Side-chain recognition between a minibinder and a Setaria TF-B3 domain-containing protein

The starting design was an 85-residue minibinder that laid two helices against a TF-B3 domain-containing protein from Setaria. All structures and effects described here were computed, not measured.

Target sequence: MASSSSGCHGAATAKHRCVLLRFTRDSLRIPDELAAEIAAEEALVVGSHSKVWRVGIGWDGDGALLGRGWRAFAAACGVESGWFLVLRHRSRGLLTLKAFDDDRCLTELGAQTTAPAVEATTNYKGASRKPQFINVFPTKSMGKMLIPARFAQHYIPKDHLNNRMVIISGPLGKVCPIELEMNQSSMFFAGGWSQFMAFHGITEADALLLRYEGNMAFTIKVLG

Starting binder: MSLDYDFDDWEDIYELRQQMIPIFNHFLQLVKEKRREAEENGMSPDEERKAIEEIVERFADIIRDYADPEFAEKVIEEFLRLVRR

Backbone model:
Amino acid sequence: MASSSSGCHGAATAKHRCVLLRFTRDSLRIPDELAAEIAAEEALVVGSHSKVWRVGIGWDGDGALLGRGWRAFAAACGVESGWFLVLRHRSRGLLTLKAFDDDRCLTELGAQTTAPAVEATTNYKGASRKPQFINVFPTKSMGKMLIPARFAQHYIPKDHLNNRMVIISGPLGKVCPIELEMNQSSMFFAGGWSQFMAFHGITEADALLLRYEGNMAFTIKVLG
Amino acid sequence: MSLDYDFDDWEDIYELRQQMIPIFNHFLQLVKEKRREAEENGMSPDEERKAIEEIVERFADIIRDYADPEFAEKVIEEFLRLVRR
Repeated sequence: MASSSSGCHGAATAKHRCVLLRFTRDSLRIPDELAAEIAAEEALVVGSHSKVWRVGIGWDGDGALLGRGWRAFAAACGVESGWFLVLRHRSRGLLTLKAFDDDRCLTELGAQTTAPAVEATTNYKGASRKPQFINVFPTKSMGKMLIPARFAQHYIPKDHLNNRMVIISGPLGKVCPIELEMNQSSMFFAGGWSQFMAFHGITEADALLLRYEGNMAFTIKVLG
Repeated sequence: MSLDYDFDDWEDIYELRQQMIPIFNHFLQLVKEKRREAEENGMSPDEERKAIEEIVERFADIIRDYADPEFAEKVIEEFLRLVRR
């Protein structure tokens, strides 16, 4: 089906495009358009605060991929097969990467290594990145959205009889109150969610990146 | 404060500045490696200067892509100070 993106007027499509990928083997398949945009044989990947990784851009019969050096990067940073990755091309072949584990929760890459610990103690006041998760399989009705169980458990207080409200900011900048619903230890964005989706033009074909801002607030980005 | 870019809305200033640190260090190492290579291979001063300038231009373009132009220029100025002979 044709893309429903509204990028006809000055949309920031090339410079800040975030791409959702799935890591499966010793290399990372990337869109041909991303490889062409970089237009180089090597990218620089930033996945942690300690190091930049040189990773080769290659082509095979099925298209573009990150090959040389990708396996070493994934191993060193603890990226596992089957995880979802959000890649963003900054400029001149610099790629930033977020990895989401089997529970679809953002995982800190390389943060556990001994070398970064010194800089972490001098630069951080308790937290690195705000908690984030991916929603890849929205329901067709889009009436409710399940929050990954481990995410809800760690970051969102459970009080199943209080009809909690959250504040959600979407891609168009509107802030919307959404009812947070508990159902048998599962937590959902519920009341107001379908209106939020409709207002922002979000469909079940879209993947979403959600960031918890604290204080019962979320920000949502649609991934390409 | 205006949050006109999706970029700013997704990454807070603190995280963006932390990403600059490993990038800065990587490009300093590239300059050091290029100077070592130039000495070992007998590269002319003009060839070495052009090679270093290309590394600097790539670093500057990358850093300017970050959302805070005033901070980015300070980072680039510090980089230039460290790579001058």

On the binder's first helix, I23, H26 and F27 covered a strand surface that included target L44, V46, V52 and L94. From its second helix, R58, D61 and D65 engaged target R90, S91 and R92. Each design was compared with the parent sequence, the best one found up to that point.

1. The first design combined Q18S, I21Y and E57W. Binder Q18 had rested against target H49 and Y124, I21 had no regular partner, and E57 grazed target R92. The edited form was predicted to perform far worse than the parent sequence. Y21 reached target P116 and V118, but the binder shifted, and its H26 and R58 left target L44. The new aromatic contact apparently could not offset the losses.

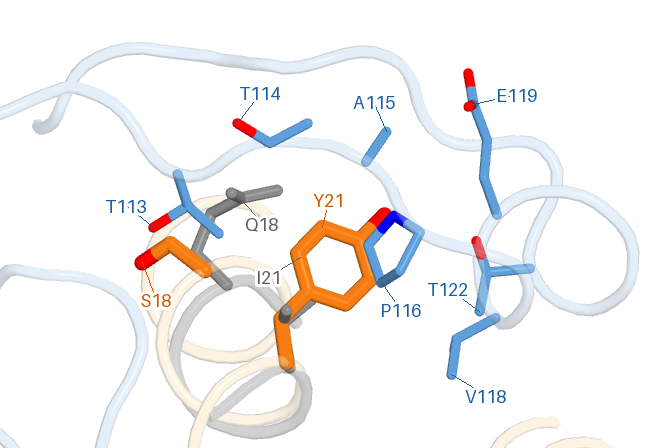
Edits I21Y and Q18S near target P116 and V118, with old side chains in gray, new ones in orange and target residues in blue. Only one of the repeated predictions is pictured each time, with dashes for its possible hydrogen bonds; the text goes by what most predictions agree on, which may be fewer bonds.

2. D12E, Y14F and Q18H were made together. Binder D12 had brushed target K130 and R211, Y14 had brushed target N123 and Y124, and Q18 lay against target H49 and Y124. Predicted binding improved, and all three edits were carried forward. In a shifted pose, E12 formed salt bridges with target R88 and R90 and a hydrogen bond with target T96, while F14 and H18 had no lasting contacts. Glutamate's extra reach is a plausible explanation, although no design isolated it.

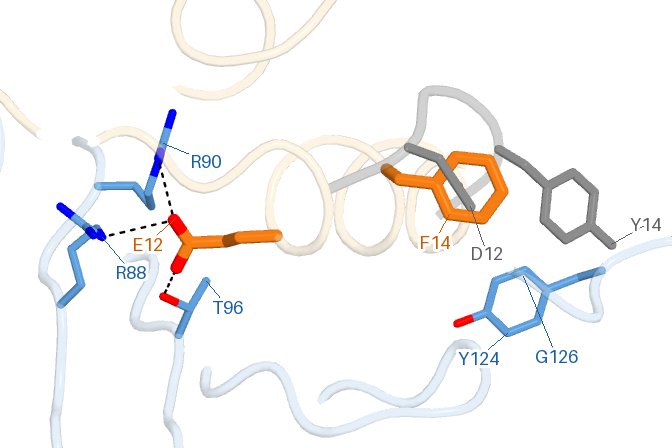
Edits D12E and Y14F with target R88, R90, T96 and Y124.

3. The next edits were L16R, I21E and L30M. Binder L16 had nestled against target V46, R90 and T96, I21 was free of the target, and L30 skimmed target R54. The change seemed to hurt predicted binding badly, and no reliable complex emerged. An arginine beside target R90 may have traded nonpolar contact for repulsion, though the other edits could have contributed.

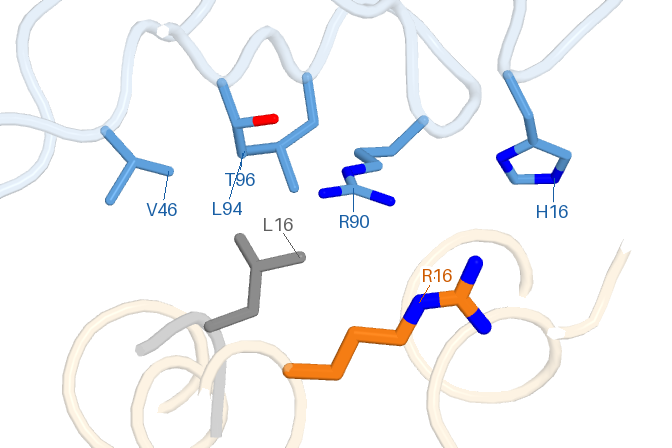
Edit L16R with target V46, R90 and T96.

4. F7E, Q19V and I23W replaced three interface residues. Binder F7 had lain on target R211, T219 and K221, Q19 had met target V46 and S50 and hydrogen-bonded to the target K51 backbone, and I23 touched target L94. The modelled hold on the target was far weaker, and the binder could not be placed with confidence. Loss of a ring, loss of a hydrogen bond and crowding by tryptophan were all possible causes.

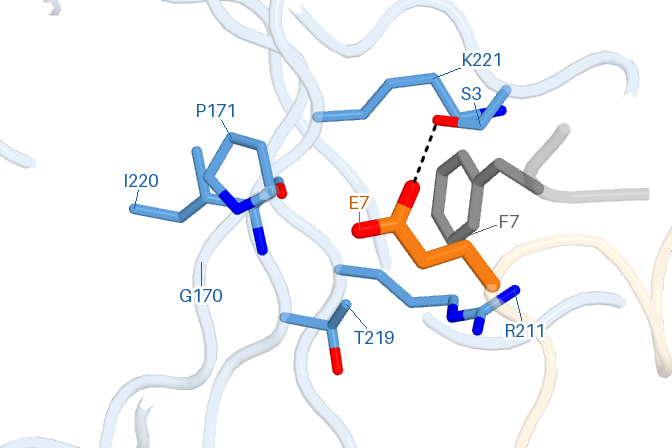
Edit F7E with target R211, T219 and K221.

5. H18E altered a binder residue that had no persistent target contact. With it installed, the design was predicted to be an inferior binder. E18 only grazed target Y124, while binder D65, on the other helix, lost contacts with target H16, R90 and S91. The local contacts did not explain this distant effect.

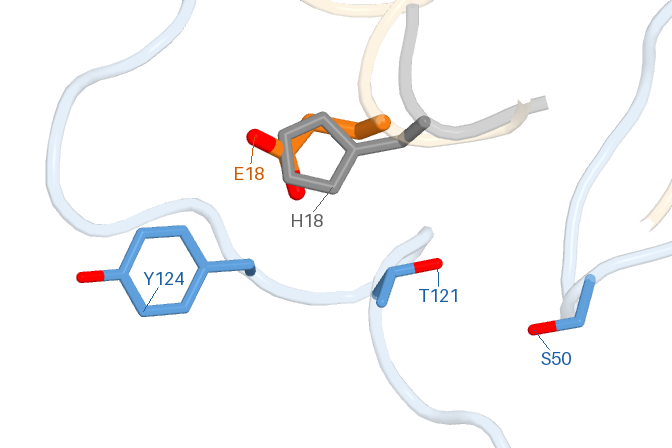
Edit H18E near target S50 and Y124.

6. D65E lengthened a binder side chain that had hydrogen-bonded to target H16, formed a salt bridge with target R90 and touched target S91. Given this edit, the binder was expected to bind far worse, and no dependable pose was found. Since the charge was conserved, the extra methylene may have fitted this polar site poorly in this parent sequence.

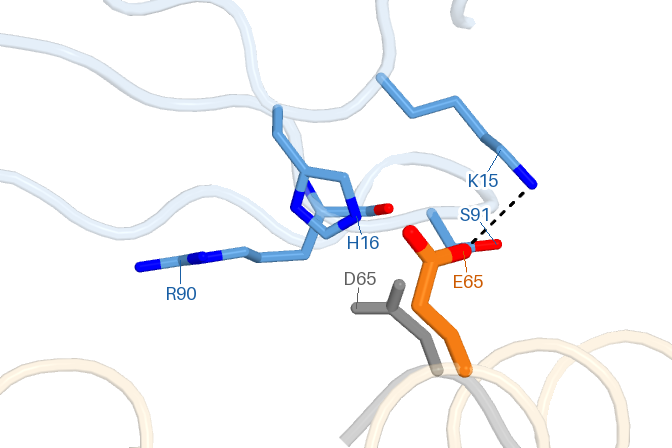
Edit D65E with target H16, R90 and S91.

7. A60R enlarged a second-helix residue that stood clear of the target. This form performed far worse than the parent sequence in the prediction. R60 found no partner either, but the pose moved, separating binder E12 from target T96 and binder L16 from target V46. The effect was presumably indirect, perhaps through the binder's own packing or charge.

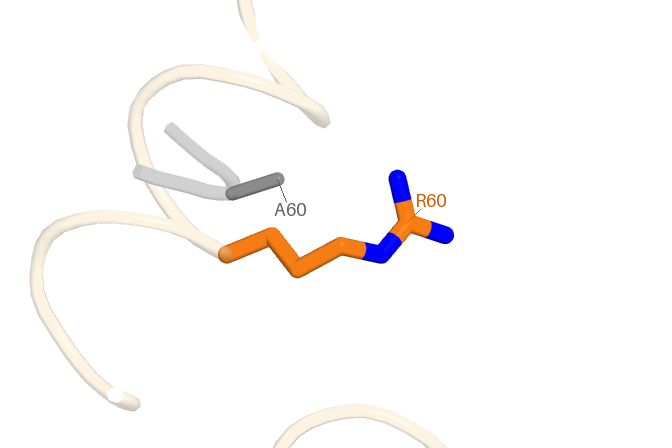
Edit A60R, with no target residue near enough to be drawn.

8. H26V replaced a binder histidine that leaned on target L44 and R54. Computed binding improved, and the edit joined the parent sequence. V26 kept both neighbours. A compact, nonpolar side chain probably suited the leucine and the aliphatic stem of the arginine better than a polar ring had.

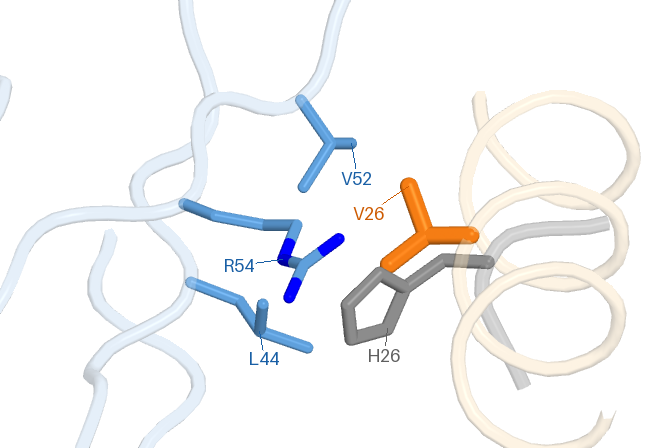
Edit H26V with target L44, V52 and R54.

9. This design carried Y5D, P22N and D65E. Binder Y5 now had no steady partner, P22 sat on target S50 and V52, and D65 engaged target H16, R90 and S91. The combination seemed to hurt predicted binding. D5 brushed target K221, N22 kept only target V52, and E65 made just a hydrogen bond to target S91. Losing the salt bridge to target R90 may have mattered, but the edits were not separated.

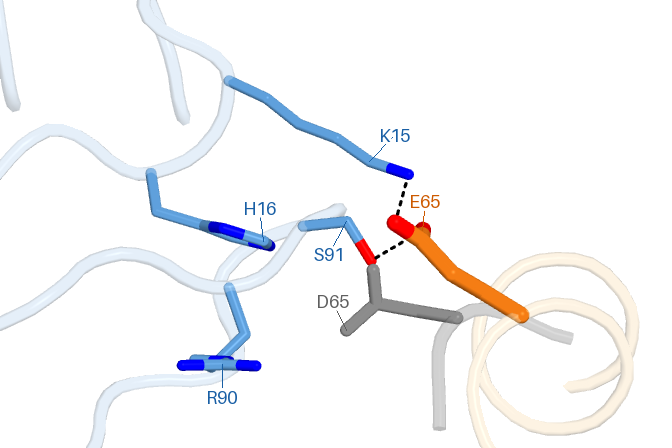
Edit D65E with target K15, H16, R90 and S91.

10. F27H exchanged the binder ring that lay against target L44. The predicted hold on the target was far weaker. H27 scarcely reached that leucine, and binder D65 lost contacts with target H16 and R90. As at position 26, a polar imidazole appeared to be a poor partner for this nonpolar patch.

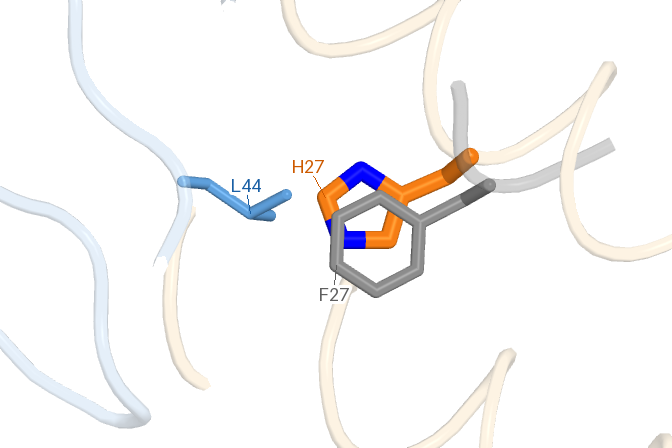
Edit F27H with target L44.

11. P22N was tested alone, replacing the binder proline that met target S50 and V52. The result was predicted to be an equivalent binder, and the edit was not retained. N22 still touched target V52, suggesting that proline's ring was not essential.

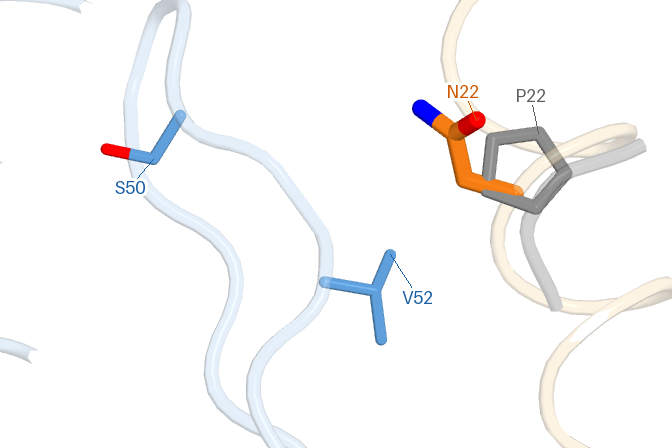
Edit P22N with target S50 and V52.

12. D4E accompanied P22N and D65E. Binder D4 had no partner, P22 touched target S50 and V52, and D65 engaged target H16, R90 and S91. This design was expected to bind about as well as the parent sequence. E4 stayed free and N22 made only glancing contacts, but E65 preserved the hydrogen bond to target H16 and the salt bridge to target R90. Glutamate thus seemed tolerable where those bonds survived, although why they survived here was unclear.

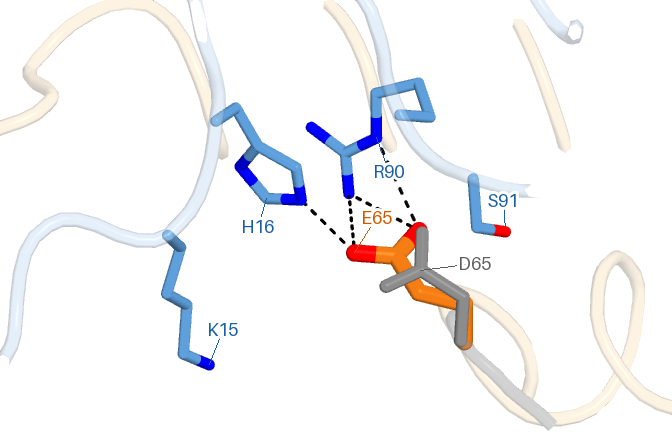
Edit D65E beside target H16, R90 and S91.

13. E33W removed the binder carboxylate that formed a salt bridge with target R54. This form was predicted to perform far worse, with no credible placement on the target. The lost charge pair, the bulky indole or both were probably responsible.

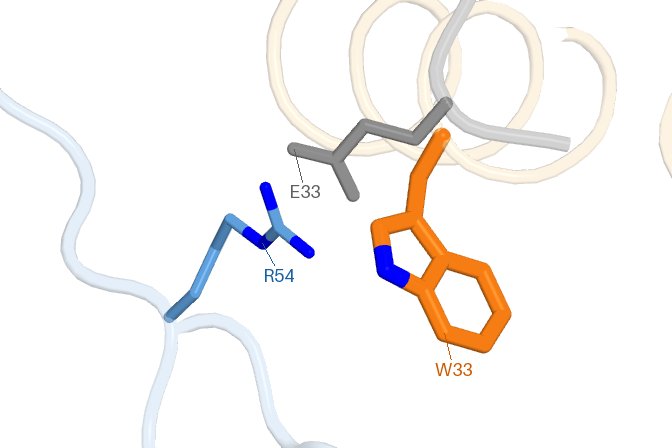
Edit E33W with target R54.

14. D6E, R58E and Y66E came together. Binder D6 had paired with target R88 and K221, R58 had hydrogen-bonded to the backbone of target E42 and R92, and Y66 had covered target L94. Modelled binding deteriorated sharply, leaving the pose uncertain. Glutamate can neither donate arginine's hydrogen bonds nor offer tyrosine's ring to a leucine, so either loss might have sufficed.

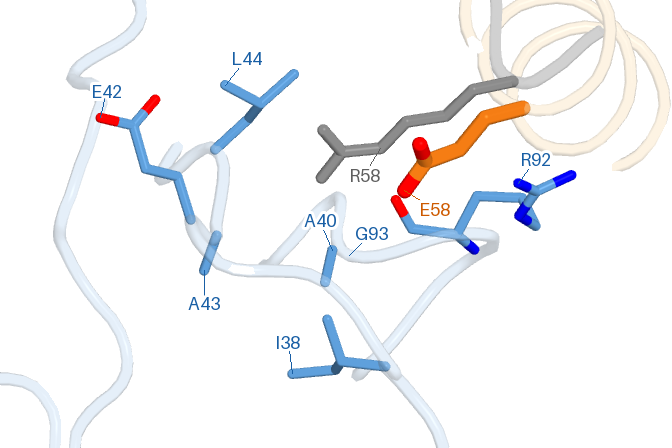
Edit R58E with target E42, L44 and R92.

15. L3E, D4E and H18E made the binder more acidic. Its L3 and D4 had no stable contacts, and H18 skimmed target S50. The change seemed to do little to predicted binding and was dropped. E3 grazed target P171, while E4 and E18 stayed unpaired. The earlier penalty for H18E therefore appeared to depend on the surrounding sequence.

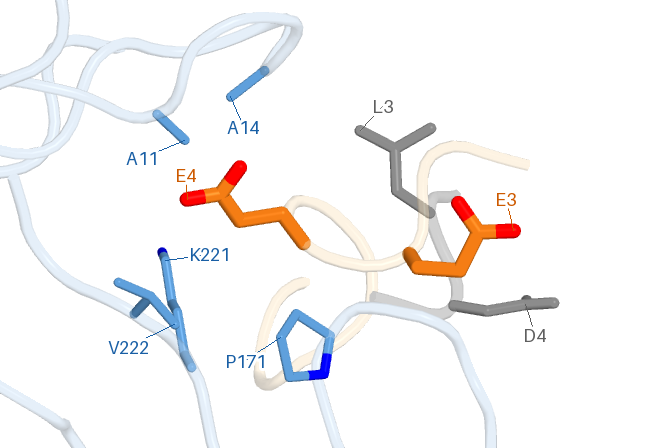
Edits D4E and L3E near target P171 and K221.

16. E47R reversed a charge on the binder's second helix, at a position with no target partner. The computed hold was essentially unchanged, and the parent sequence stood. R47 also made no contact, and probably lay too far away to matter.

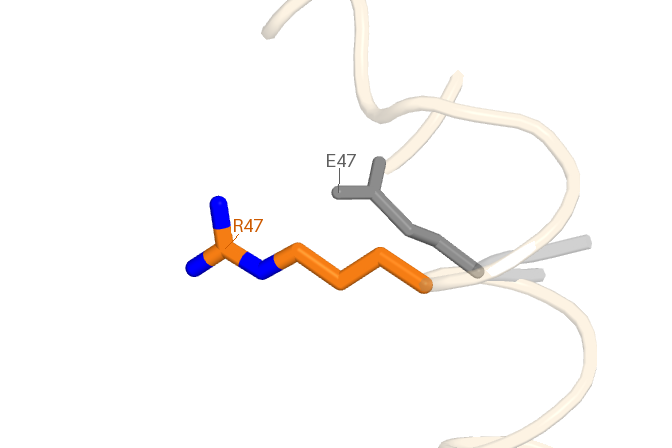
Edit E47R, with no target residue within drawing range.

17. F7D, Q19D and E57R were combined. Binder F7 had spread across target L209, R211, T219, I220 and K221, Q19 met target V46 and S50, and E57 grazed target R92. The design was predicted to be a greatly inferior binder, with no trustworthy pose. As in design 4, an acid replaced F7 and Q19 also changed, so the ring's importance was likely but unproven.

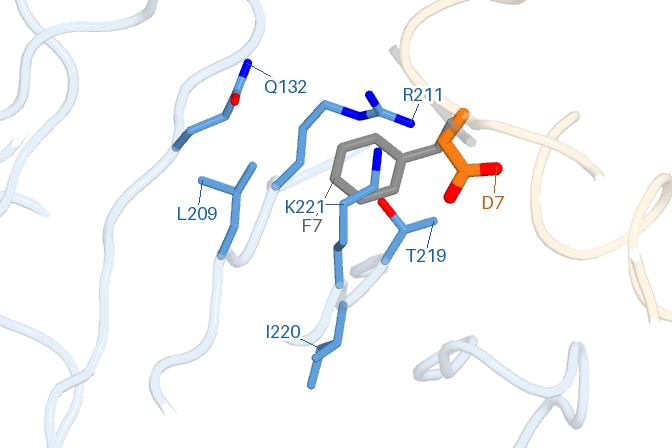
Edit F7D with target L209, R211, T219, I220 and K221.

18. Y5T and I13E were joined with P22N. Binder Y5 was unengaged, I13 brushed target R90, and P22 rested on target S50 and V52. The design was expected to bind much like the parent sequence and was not kept. T5 made only faint contacts, E13 gained a salt bridge to target R90, and N22 hydrogen-bonded to the target S50 backbone. That arginine already had three acidic partners, so another may have added little.

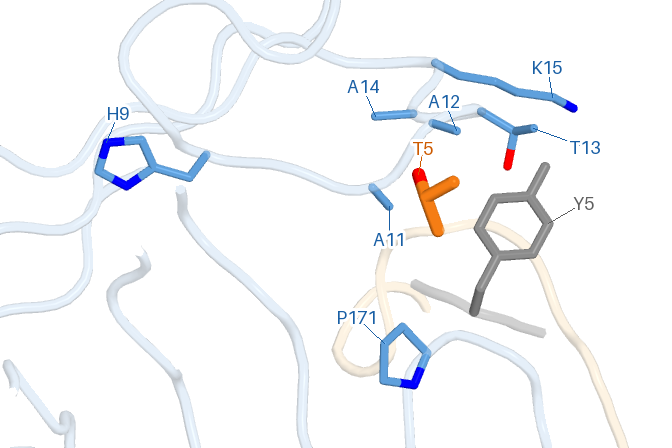
Edit Y5T near target A11, A14 and K15.

The best design overall was design 8, carrying D12E, Y14F, Q18H and H26V. It was predicted to bind far better than the start, through a confidently modelled interface.

Final binder: MSLDYDFDDWEEIFELRHQMIPIFNVFLQLVKEKRREAEENGMSPDEERKAIEEIVERFADIIRDYADPEFAEKVIEEFLRLVRR

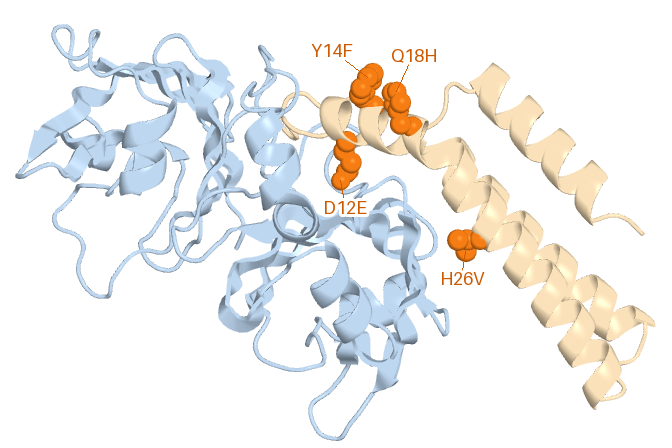
The whole final complex, with the target in pale blue, the binder in pale orange and side chains that differ from the start as orange spheres.

The predictions favored a nonpolar centre bordered by acids. Target L44 was best served by valine at binder position 26 and phenylalanine at 27, with histidine poorer at both. Binder F7, L16, I23 and Y66 supplied further nonpolar contact, and Q19 and R58 supplied polar side chains at the interface, although these six were only changed in groups. The favored acids included binder E12 facing target R88 and R90, E33 facing target R54, and D65 facing target H16 and R90, where aspartate was more dependable than glutamate. Binder positions 22 and 47 tolerated the substitutions tried. The predictions argued against charging the nonpolar contacts, replacing E33 with a bulky ring or putting arginine at binder position 60, even though that position never held a steady contact with the target.